A phenylalanine on one of the target's helices stood out at this site, a large aromatic ring surrounded by binder side chains. The target was a TetR family transcriptional regulator from Hydrogenoanaerobacterium, and the binder was a 63-residue minibinder that met it with two helices. Structures and changes in binding alike were predicted here, and none was measured.

Target sequence: MKENPKKNQKRQELILTIVEVVNRLGYENLTIRDICREANISIGTFYHYFNEKSDIVRILFKGIDDYFENSVLPSFGNDELKNILTFVCEYASYCDKSGVAITREISTAPLINASRNYLSNQKRKLSIIIEGVVFRGQQKKQITQDFTVEQIAQMVLVGMRGYSADWAKNQGAYDIVEAVKNHFIVFNKGISA

Starting binder: SEKRYWVELPNGEILEITKSEAFDLLAILLSAIDDAEDPGSEETQEAIELAQRVSEFLVSSNQ

Modelled complex:
Amino acid sequence: MKENPKKNQKRQELILTIVEVVNRLGYENLTIRDICREANISIGTFYHYFNEKSDIVRILFKGIDDYFENSVLPSFGNDELKNILTFVCEYASYCDKSGVAITREISTAPLINASRNYLSNQKRKLSIIIEGVVFRGQQKKQITQDFTVEQIAQMVLVGMRGYSADWAKNQGAYDIVEAVKNHFIVFNKGISA
Amino acid sequence: SEKRYWVELPNGEILEITKSEAFDLLAILLSAIDDAEDPGSEETQEAIELAQRVSEFLVSSNQ
């Protein structure tokens, strides 16, 4: 259910402060007490807005879907192959802005926890958005009908997430947005109708 | 969001839905289309047409 908008806004502001601390010092070994000390917030303030350390990662993980619904989806044009590039580049940019430590946790937490906190009964909006791109592309004869909507969408999602994990593994040592863009320019040639 | 929209269906009827409901509907339709035993059936073609309308609505809503 929705919370008080004012409390939710303050939680998001605290997230930004905590993200800076986490990216500077790493996530795994920081305790809540460490985070609070470095962020100059009280332990009481932390627990007023969060239940546990993993809430930081969970909120950022779900924030990706909100960003895509509210900012990326409205930016799509009529060329669905270009929309695939927009989709993957925006995901890469989100990772770059979130930082290496956060991206690592977003990439690994679902694998390690088999996470009920990161899963729901409903398909993620991120997945539905790319399936919509593929579907429209197939209807417009821009994208091949040799594979199902789900098959192509999964190729995009898996490749995109693979780059985010690789980038985090390599400590952010390369331009993830450019790498993803180049990969999917090639990919798009293979699925063009 | 509690904001409701009207999406015009292929038959001219109006579907009143939230954006979240439109996402859910699209997911159901795309799964049904992918799973169809007869892609040429009237039911599958109707699902395709509805999915086109809902998908385009999602892209265009509040541009």
């Amino acid at each position: 259910m929705k919370e008080n908008p004012k409390k939710n806004q303050k939680r998001q502001e605290l997230i930004l402060t905590i993200v800076e601390v986490v990216n500077r010092l790493g996530y795994e070994n920081l305790t809540i007490r460490d985070i609070c000390r470095e962020a100059n917030i009280s332990i009481g303030t932390f627990y007023h807005y969060f239940n546990e350390k993993s809430d930081i990662v969970r909120i950022l993980f779900k924030g990706i879907d909100d960003y895509f619904e509210n900012s990326v989806l409205p930016s799509f044009g009529n060329d669905e192959l270009k929309n695939i590039l927009t989709f993957v580049c925006e995901y890469a940019s989100y990772c770059d802005k979130s930082g290496v430590a956060i991206t690592r946790e977003i990439s690994t937490a679902p694998l390690i926890n088999a996470s009920r906190n990161y899963l729901s009964n409903q398909k993620r909006k991120l997945s539905i958005i790319i399936e919509g791109v593929v579907f429209r592309g197939q209807q417009k004869k821009q994208i091949t009908q040799d594979f199902t909507v789900e098959q192509i969408a999964q190729m995009v999602l898996v490749g995109m997430r693979g780059y985010s994990a690789d980038w985090a593994k390599n400590q952010g040592a390369y331009d993830i947005v450019e790498a993803v863009k180049n990969h999917f320019i090639v990919f798009n040639k293979g699925i063009s109708a | 969001s509690e904001k409701r929209y009207w999406v015009e269906l292929p038959n001219g009827e109006i579907l009143e839905i939230t954006k979240s409901e439109a996402f859910d509907l699209l997911a159901i339709l795309l799964s049904a289309i992918d799973d169809a035993e007869d892609p040429g059936s009237e039911e599958t073609q109707e699902a395709i047409e509805l999915a086109q309308r809902v998908s385009e609505f999602l892209v265009s809503s509040n541009q």

That ring was the target's Phe135, enclosed by the binder's Leu30 and Ile33 from the first helix and Ile48, Ala51 and Gln52 from the second. Further along the first helix, the binder's Phe23, Leu26 and Ala27 gathered around the target's Ile128, while on the second, Ser55 hydrogen-bonded to the target's Arg136. Each variant was made from the best design so far, the parent, and compared with it. Swaps were carried forward only when the variant became the new parent.

The Ser55 to Phe substitution, in the binder's second helix, was predicted to enhance affinity for the target. Serine had reached only the target's Arg136. The ring gave up that hydrogen bond but lay against Leu73, Gly132, Val133 and Arg136, probably filling a hollow left by the glycine's lack of a side chain. The binder's Glu56 also formed a salt bridge with Arg136, and its Asn62 hydrogen-bonded to the backbone of the target's Asn70, although Gln52 lost touch with the target's Gln139. This variant became the parent.

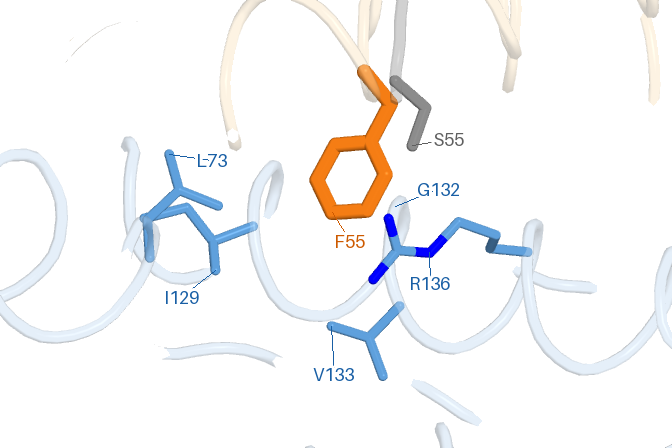
Ser55 to Phe near the target's Leu73, Gly132, Val133 and Arg136, with the old side chain gray, the new one orange and target residues blue. Only one of the repeated predictions is pictured each time, with dashes for its possible hydrogen bonds; the text counts only contacts that most of the models share.

The Gln52 to Phe variant, changed one turn earlier in that helix, lost affinity in the prediction. Glutamine had touched just the target's Phe135, whereas the ring also reached Arg136 and Gln139, and the binder's Ile48 now met Gln139 too. The added contacts did not explain the loss, though a wholly nonpolar ring may have been a poor neighbour for those polar side chains.

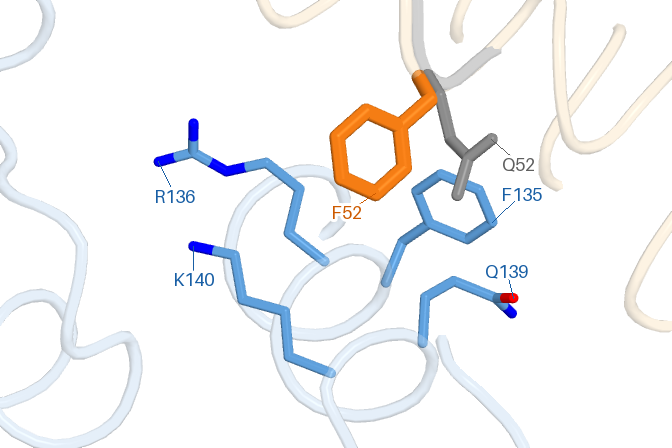
Gln52 to Phe beside the target's Phe135, Arg136, Gln139 and Lys140.

For Phe55 to Trp, the computed verdict on binding was neutral. The larger ring kept the phenylalanine's partners and extended to the target's Phe76 and Ile129, while the binder's Asn62 lost its hydrogen bond to Asn70. The hollow apparently had room for more bulk without rewarding it, so Phe55 stayed.

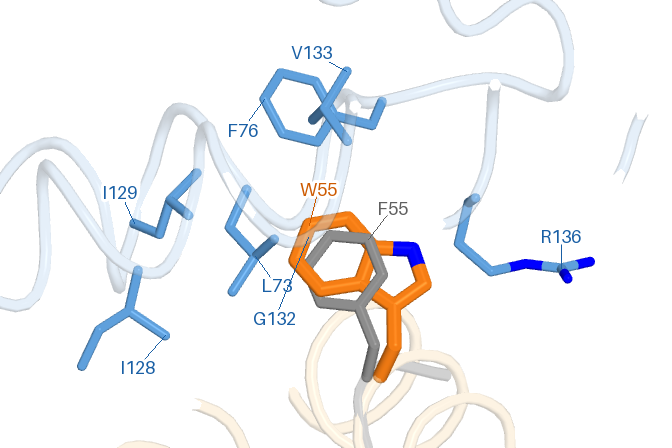
Phe55 to Trp among the target's Leu73, Phe76, Ile129, Gly132, Val133 and Arg136.

The Val59 to Glu variant, modelled with the target, seemed a weaker binder. Like the valine, this second-helix glutamate touched the target's Leu73, and it added a salt bridge to Arg136. But the binder's Glu56 lost its own bridge to that arginine, and Asn62 let go of the target's Asn70 and Pro74. The new acid probably just traded one ion pair for another while putting charge beside a leucine.

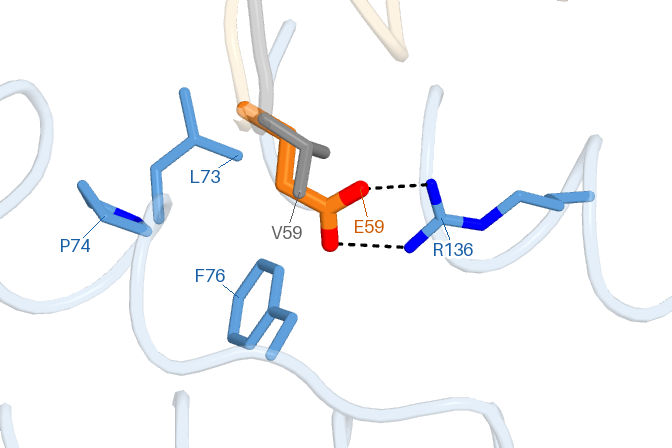
Val59 to Glu near the target's Leu73, Pro74, Phe76 and Arg136.

Swapping Gln52 to Tyr together with Phe57 to Met, both in the second helix, enhanced predicted affinity. Tyrosine spanned the target's Phe135, Arg136 and Gln139, just as the unhelpful phenylalanine had, while position 57 made no lasting target contact before or after. The hydroxyl may have suited this polar rim better, but no hydrogen bond appeared, and an indirect effect of the methionine could not be excluded. Both swaps went into the new parent.

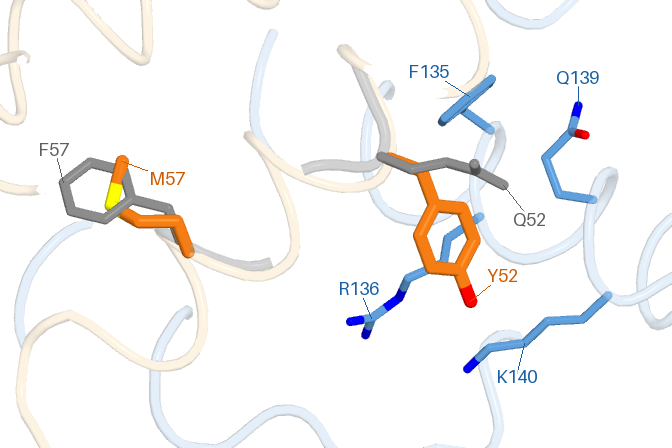
Gln52 to Tyr and Phe57 to Met, with the target's Phe135, Arg136, Gln139 and Lys140.

The variant combining Leu50 to Ile with Glu56 to Thr was predicted to lose a great deal of affinity. It could not be placed reliably on the target. In the parent's second helix, Leu50 had made no persistent target contact, but Glu56 had paired with the target's Arg136. That made the missing acid the likelier cause, although this pair alone could not settle it.

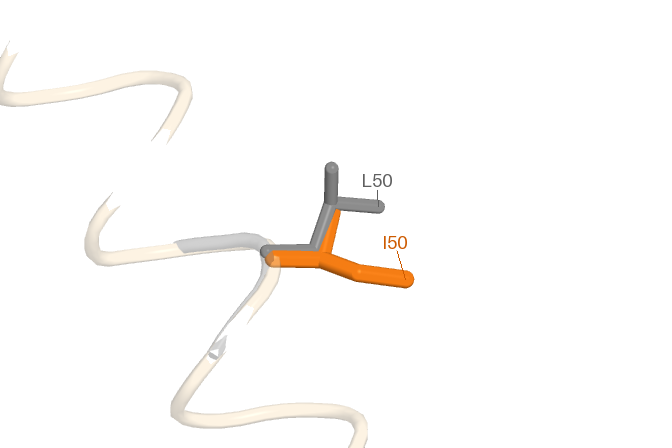
Leu50 to Ile, superimposed on the parent's pose, with no target residue close enough to draw.

For Glu56 to Arg, the predicted effect on binding was strongly unfavorable. No trustworthy binding mode emerged. Reversing the charge removed the partner of the target's Arg136 and would have set two positive side chains close together, a plausible reason for the collapse.

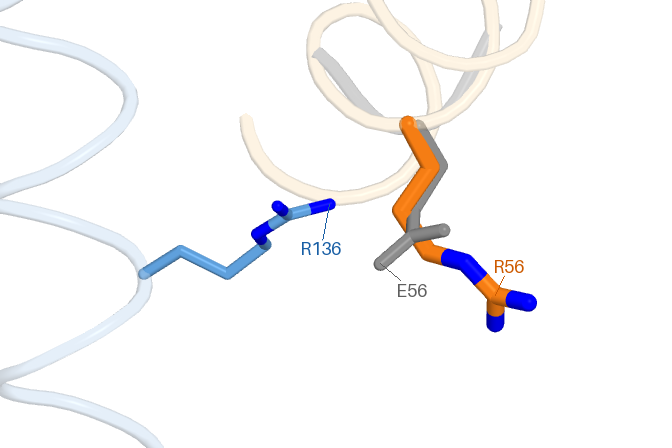
Glu56 to Arg, superimposed on the parent's pose, beside the target's Arg136.

With Lys19 to Val in the first helix and Asn62 to Lys in the C-terminal tail, the modelled variant seemed no different as a binder. Lys19 had formed a salt bridge with the target's Glu69, which valine only grazed. Lys62 took up that bridge, hydrogen-bonded to the target's Asn70 and stayed against Pro74, as the asparagine had. One lysine may have compensated for the other, and neither swap was kept.

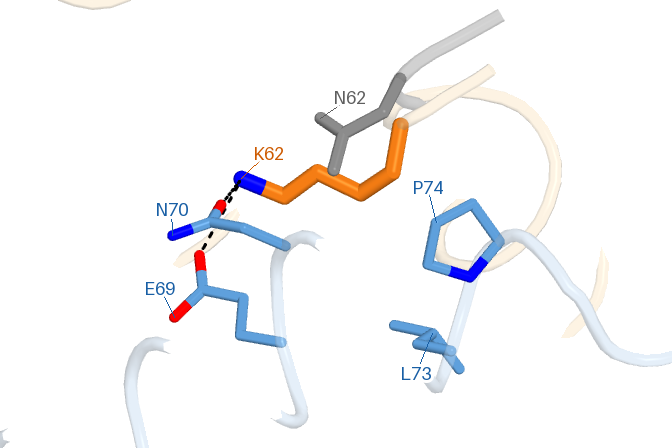
Asn62 to Lys near the target's Glu69, Asn70, Leu73 and Pro74.

Substituting Asp34 to Thr along with Glu56 to Thr sharply reduced predicted affinity. The complex had no dependable arrangement. In the parent, Asp34 of the first helix had rested against the target's Thr148 and Val149 and hydrogen-bonded to the backbone of Val149 and Glu150, despite sharing the latter's charge. Since the Glu56 salt bridge was removed too, the cost of changing Asp34 remained unknown.

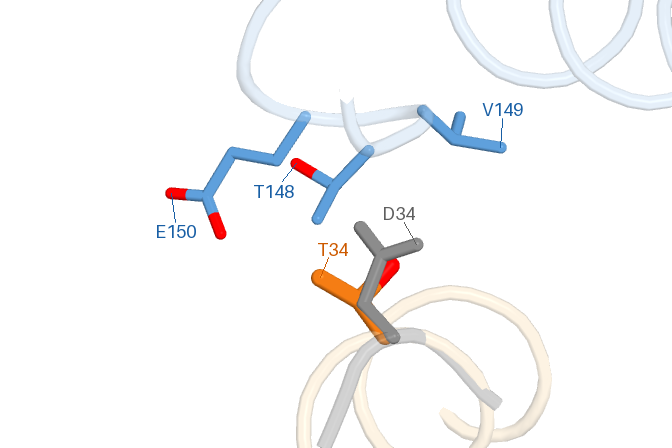
Asp34 to Thr, superimposed on the parent's pose, by the target's Thr148, Val149 and Glu150.

The variant with Glu56 to Thr alone lost much of its computed affinity. Threonine, short and uncharged, made no stable contact in place of the bridge to the target's Arg136. The binder shifted, its Lys19 losing the salt bridge to Glu69 and its Asp34 leaving Val149. This swap was thus enough to account for both earlier pairs containing it, and it suggested that Glu56 helped hold the whole binder in register.

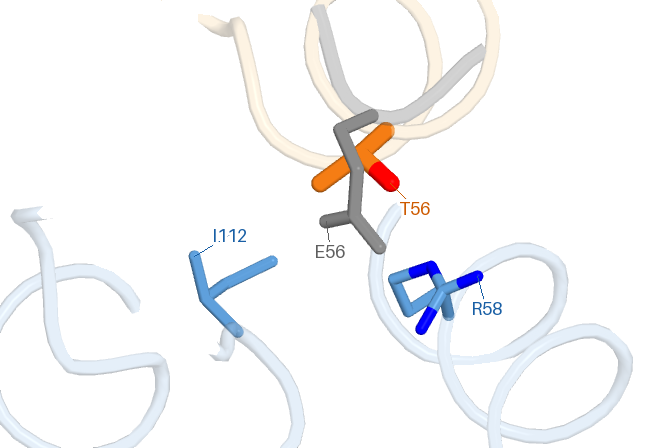
Glu56 to Thr, with the parent superimposed on the variant's pose and the target's Arg58 and Ile112 drawn.

For Glu46 to Asp with Glu49 to Thr, the binding prediction came out neutral. Neither second-helix position engaged the target consistently, before or after. Shortening one acid and removing another probably mattered little because, unlike Glu56, they had no target partner to lose.

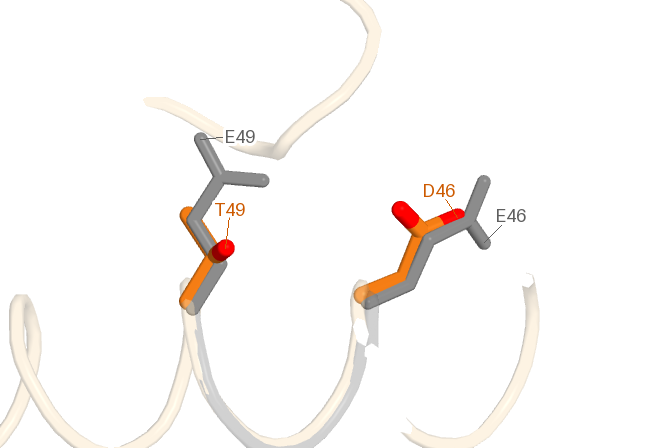
Glu46 to Asp and Glu49 to Thr, with no target residue within drawing distance.

The variant carrying Phe23 to Trp and Ala51 to Leu, once modelled, looked a far weaker binder. Its position on the target was left uncertain. In the parent, Phe23 had nestled among the target's Glu69, Lys125, Ile128 and Ile129, and Ala51 had sat against Phe135. Both swaps added bulk where the helices already met the target, so crowding was a reasonable guess, at either site or both.

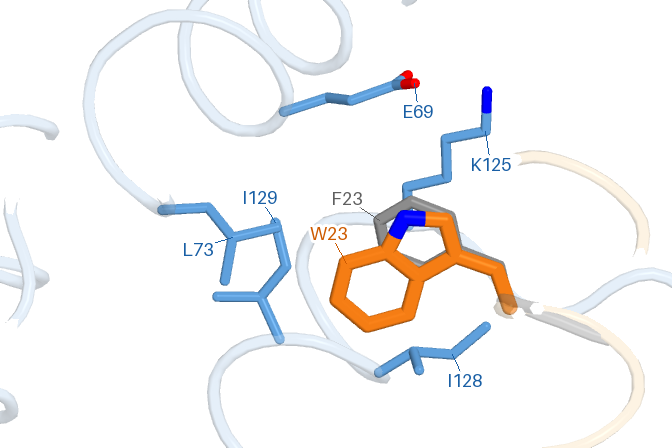
Phe23 to Trp, superimposed on the parent's pose, among the target's Glu69, Leu73, Lys125, Ile128 and Ile129.

The Thr44 to Val substitution was neutral with respect to predicted affinity. It exchanged a hydroxyl for a methyl in the second helix, where neither residue held any sustained target contact, so the extra hydrophobicity presumably had nothing to act on.

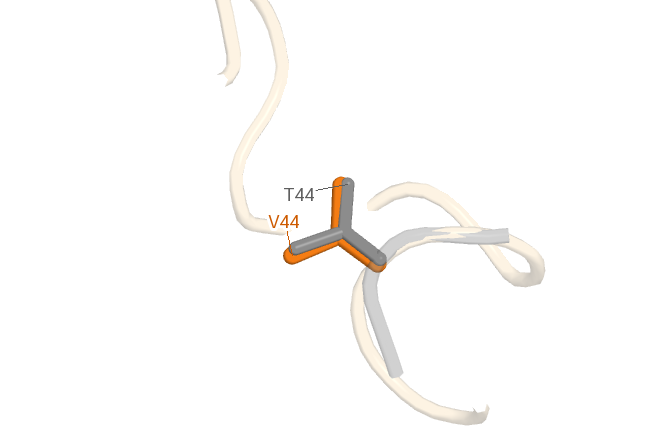
Thr44 to Val, with no target residue near enough to show.

The Phe23 to Glu and Val59 to Ile variant suffered a large loss of predicted affinity. No convincing complex was obtained. Val59 had only brushed the target's Leu73, Pro74, Phe76 and Arg136, so its conservative swap seemed the lesser suspect. Glutamate at 23 would have replaced a ring with a charge beside the target's Ile128, Ile129 and acidic Glu69, though it was not tested alone.

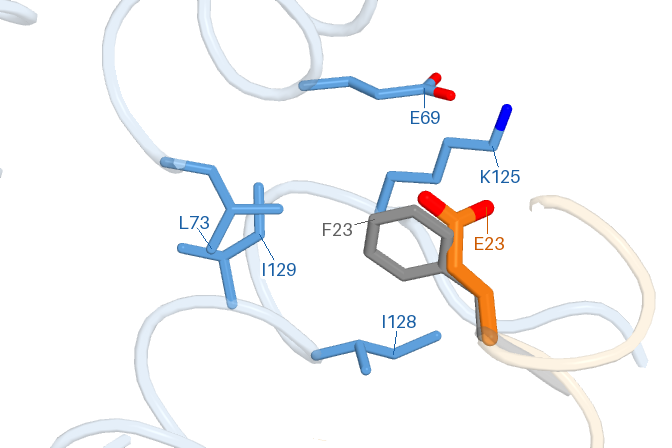
Phe23 to Glu, superimposed on the parent's pose, near the target's Glu69, Lys125, Ile128 and Ile129.

For Leu26 to Val with Tyr52 to Phe, the computed verdict was unfavorable. Valine in the first helix still touched the target's Ile128, and phenylalanine kept the tyrosine's partners, Phe135, Arg136 and Gln139. Elsewhere the binder's Phe55 gained Ile129, and Asp34 lost its packing against Val149. These small shifts hardly explained the result. It agreed with the earlier hint that phenylalanine suited position 52 poorly, but the shorter valine could have contributed.

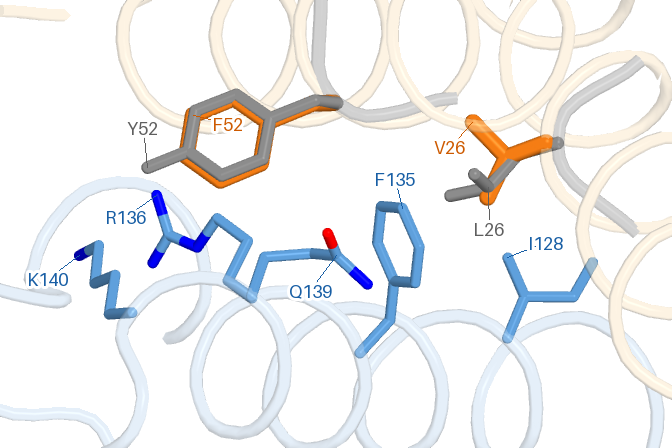
Tyr52 to Phe and Leu26 to Val, with the target's Ile128, Phe135, Arg136 and Gln139.

Modelled with Leu30 to Phe and Phe55 to Tyr, the binder seemed about as strong as the parent. Phe30 kept the leucine's contacts with the target's Glu131 and Phe135 and added Gly132. Tyr55 retained Leu73, Gly132 and Arg136 but exchanged Val133 for Ile129, hydrogen-bonding to its backbone, while the binder's Ala27 moved from Ile128 to Lys123. The interface apparently accommodated both rings with no net benefit, and the parent stood.

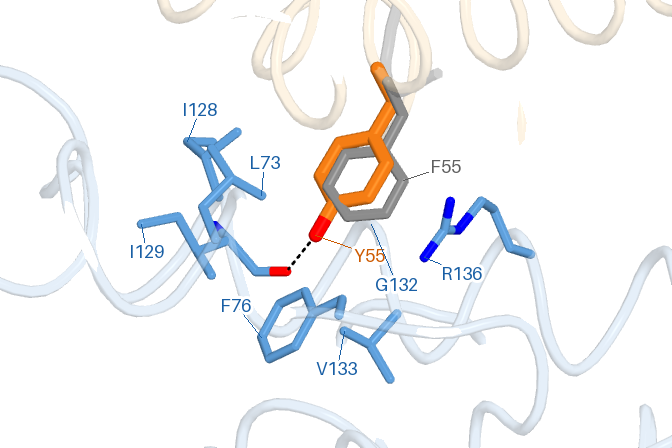
Phe55 to Tyr among the target's Leu73, Ile129, Gly132, Val133 and Arg136.

The paired substitution of Asp24 to Ser and Phe55 to Leu greatly reduced predicted affinity. The variant found no credible seat on the target. Asp24, in the first helix, had only skimmed the target's Gln122, whereas Phe55 had covered the hollow over Gly132. Leucine may have been too small and the wrong shape for a space that accepted all three aromatics, although a role for Ser24 was not ruled out.

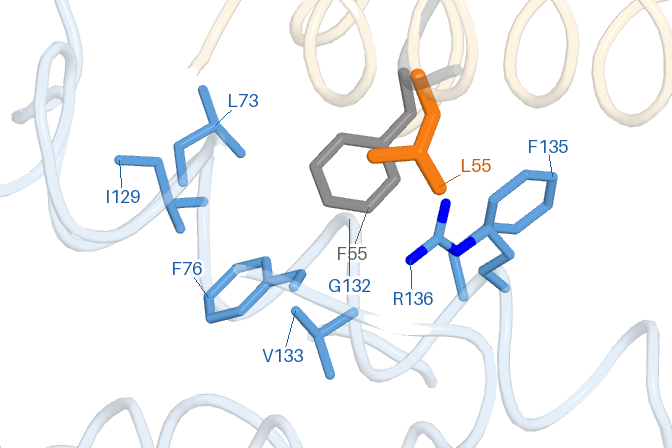
Phe55 to Leu, superimposed on the parent's pose, near the target's Leu73, Gly132, Val133 and Arg136.

The variant with only Asn62 to Lys kept its predicted affinity. The asparagine's contacts with the target's Asn70 backbone and Pro74 disappeared, and this time, with Lys19 still present, the new lysine settled on no target residue. The tail's contacts therefore seemed dispensable, and the swap was not retained.

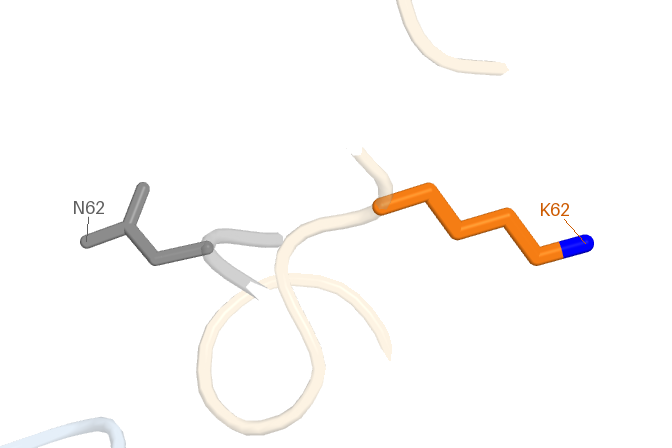
Asn62 to Lys, with the parent superimposed on the variant's pose and no target residue close enough to draw.

The best design overall carried Ser55 to Phe, Gln52 to Tyr and Phe57 to Met. It was predicted to bind far better than the starting binder, with a confidently modelled interface.

Final binder: SEKRYWVELPNGEILEITKSEAFDLLAILLSAIDDAEDPGSEETQEAIELAYRVFEMLVSSNQ

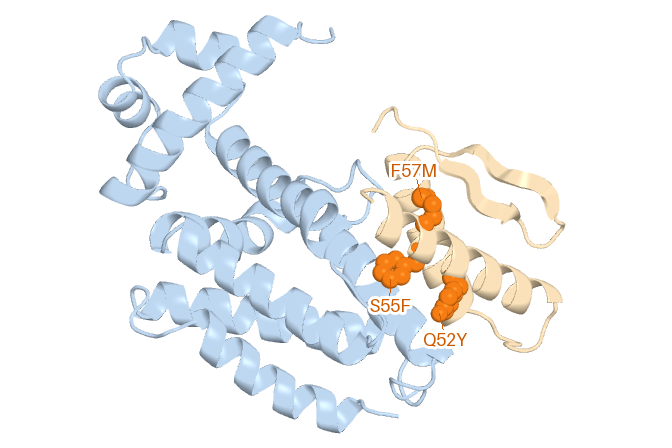
The final complex, with the target pale blue, the binder pale orange and the side chains that differ from the start as orange spheres.

What the predictions favored most clearly was an aromatic ring at binder position 55, over the target's Gly132 and between Leu73 and Arg136, with glutamate at 56 to pair with that arginine. Phenylalanine was enough at 55, and larger rings added nothing. At 52, beside the target's Phe135, Arg136 and Gln139, they favored tyrosine, though only ever in the company of Met57. The best design also kept Phe23 against the target's Ile128 and Ile129, Leu30, Ile33, Ile48 and a small Ala51 around Phe135, and Asp34 at the backbone of Val149 and Glu150, but none of these was tested singly.

The predictions argued against threonine or arginine at 56, a competing acid at 59 and phenylalanine at 52. With less certainty, because the swaps came in pairs, they discouraged leucine at 55, charge or extra bulk at 23, and extra bulk at 51. The changes tried at 44, 46, 49 and 62 made little computed difference.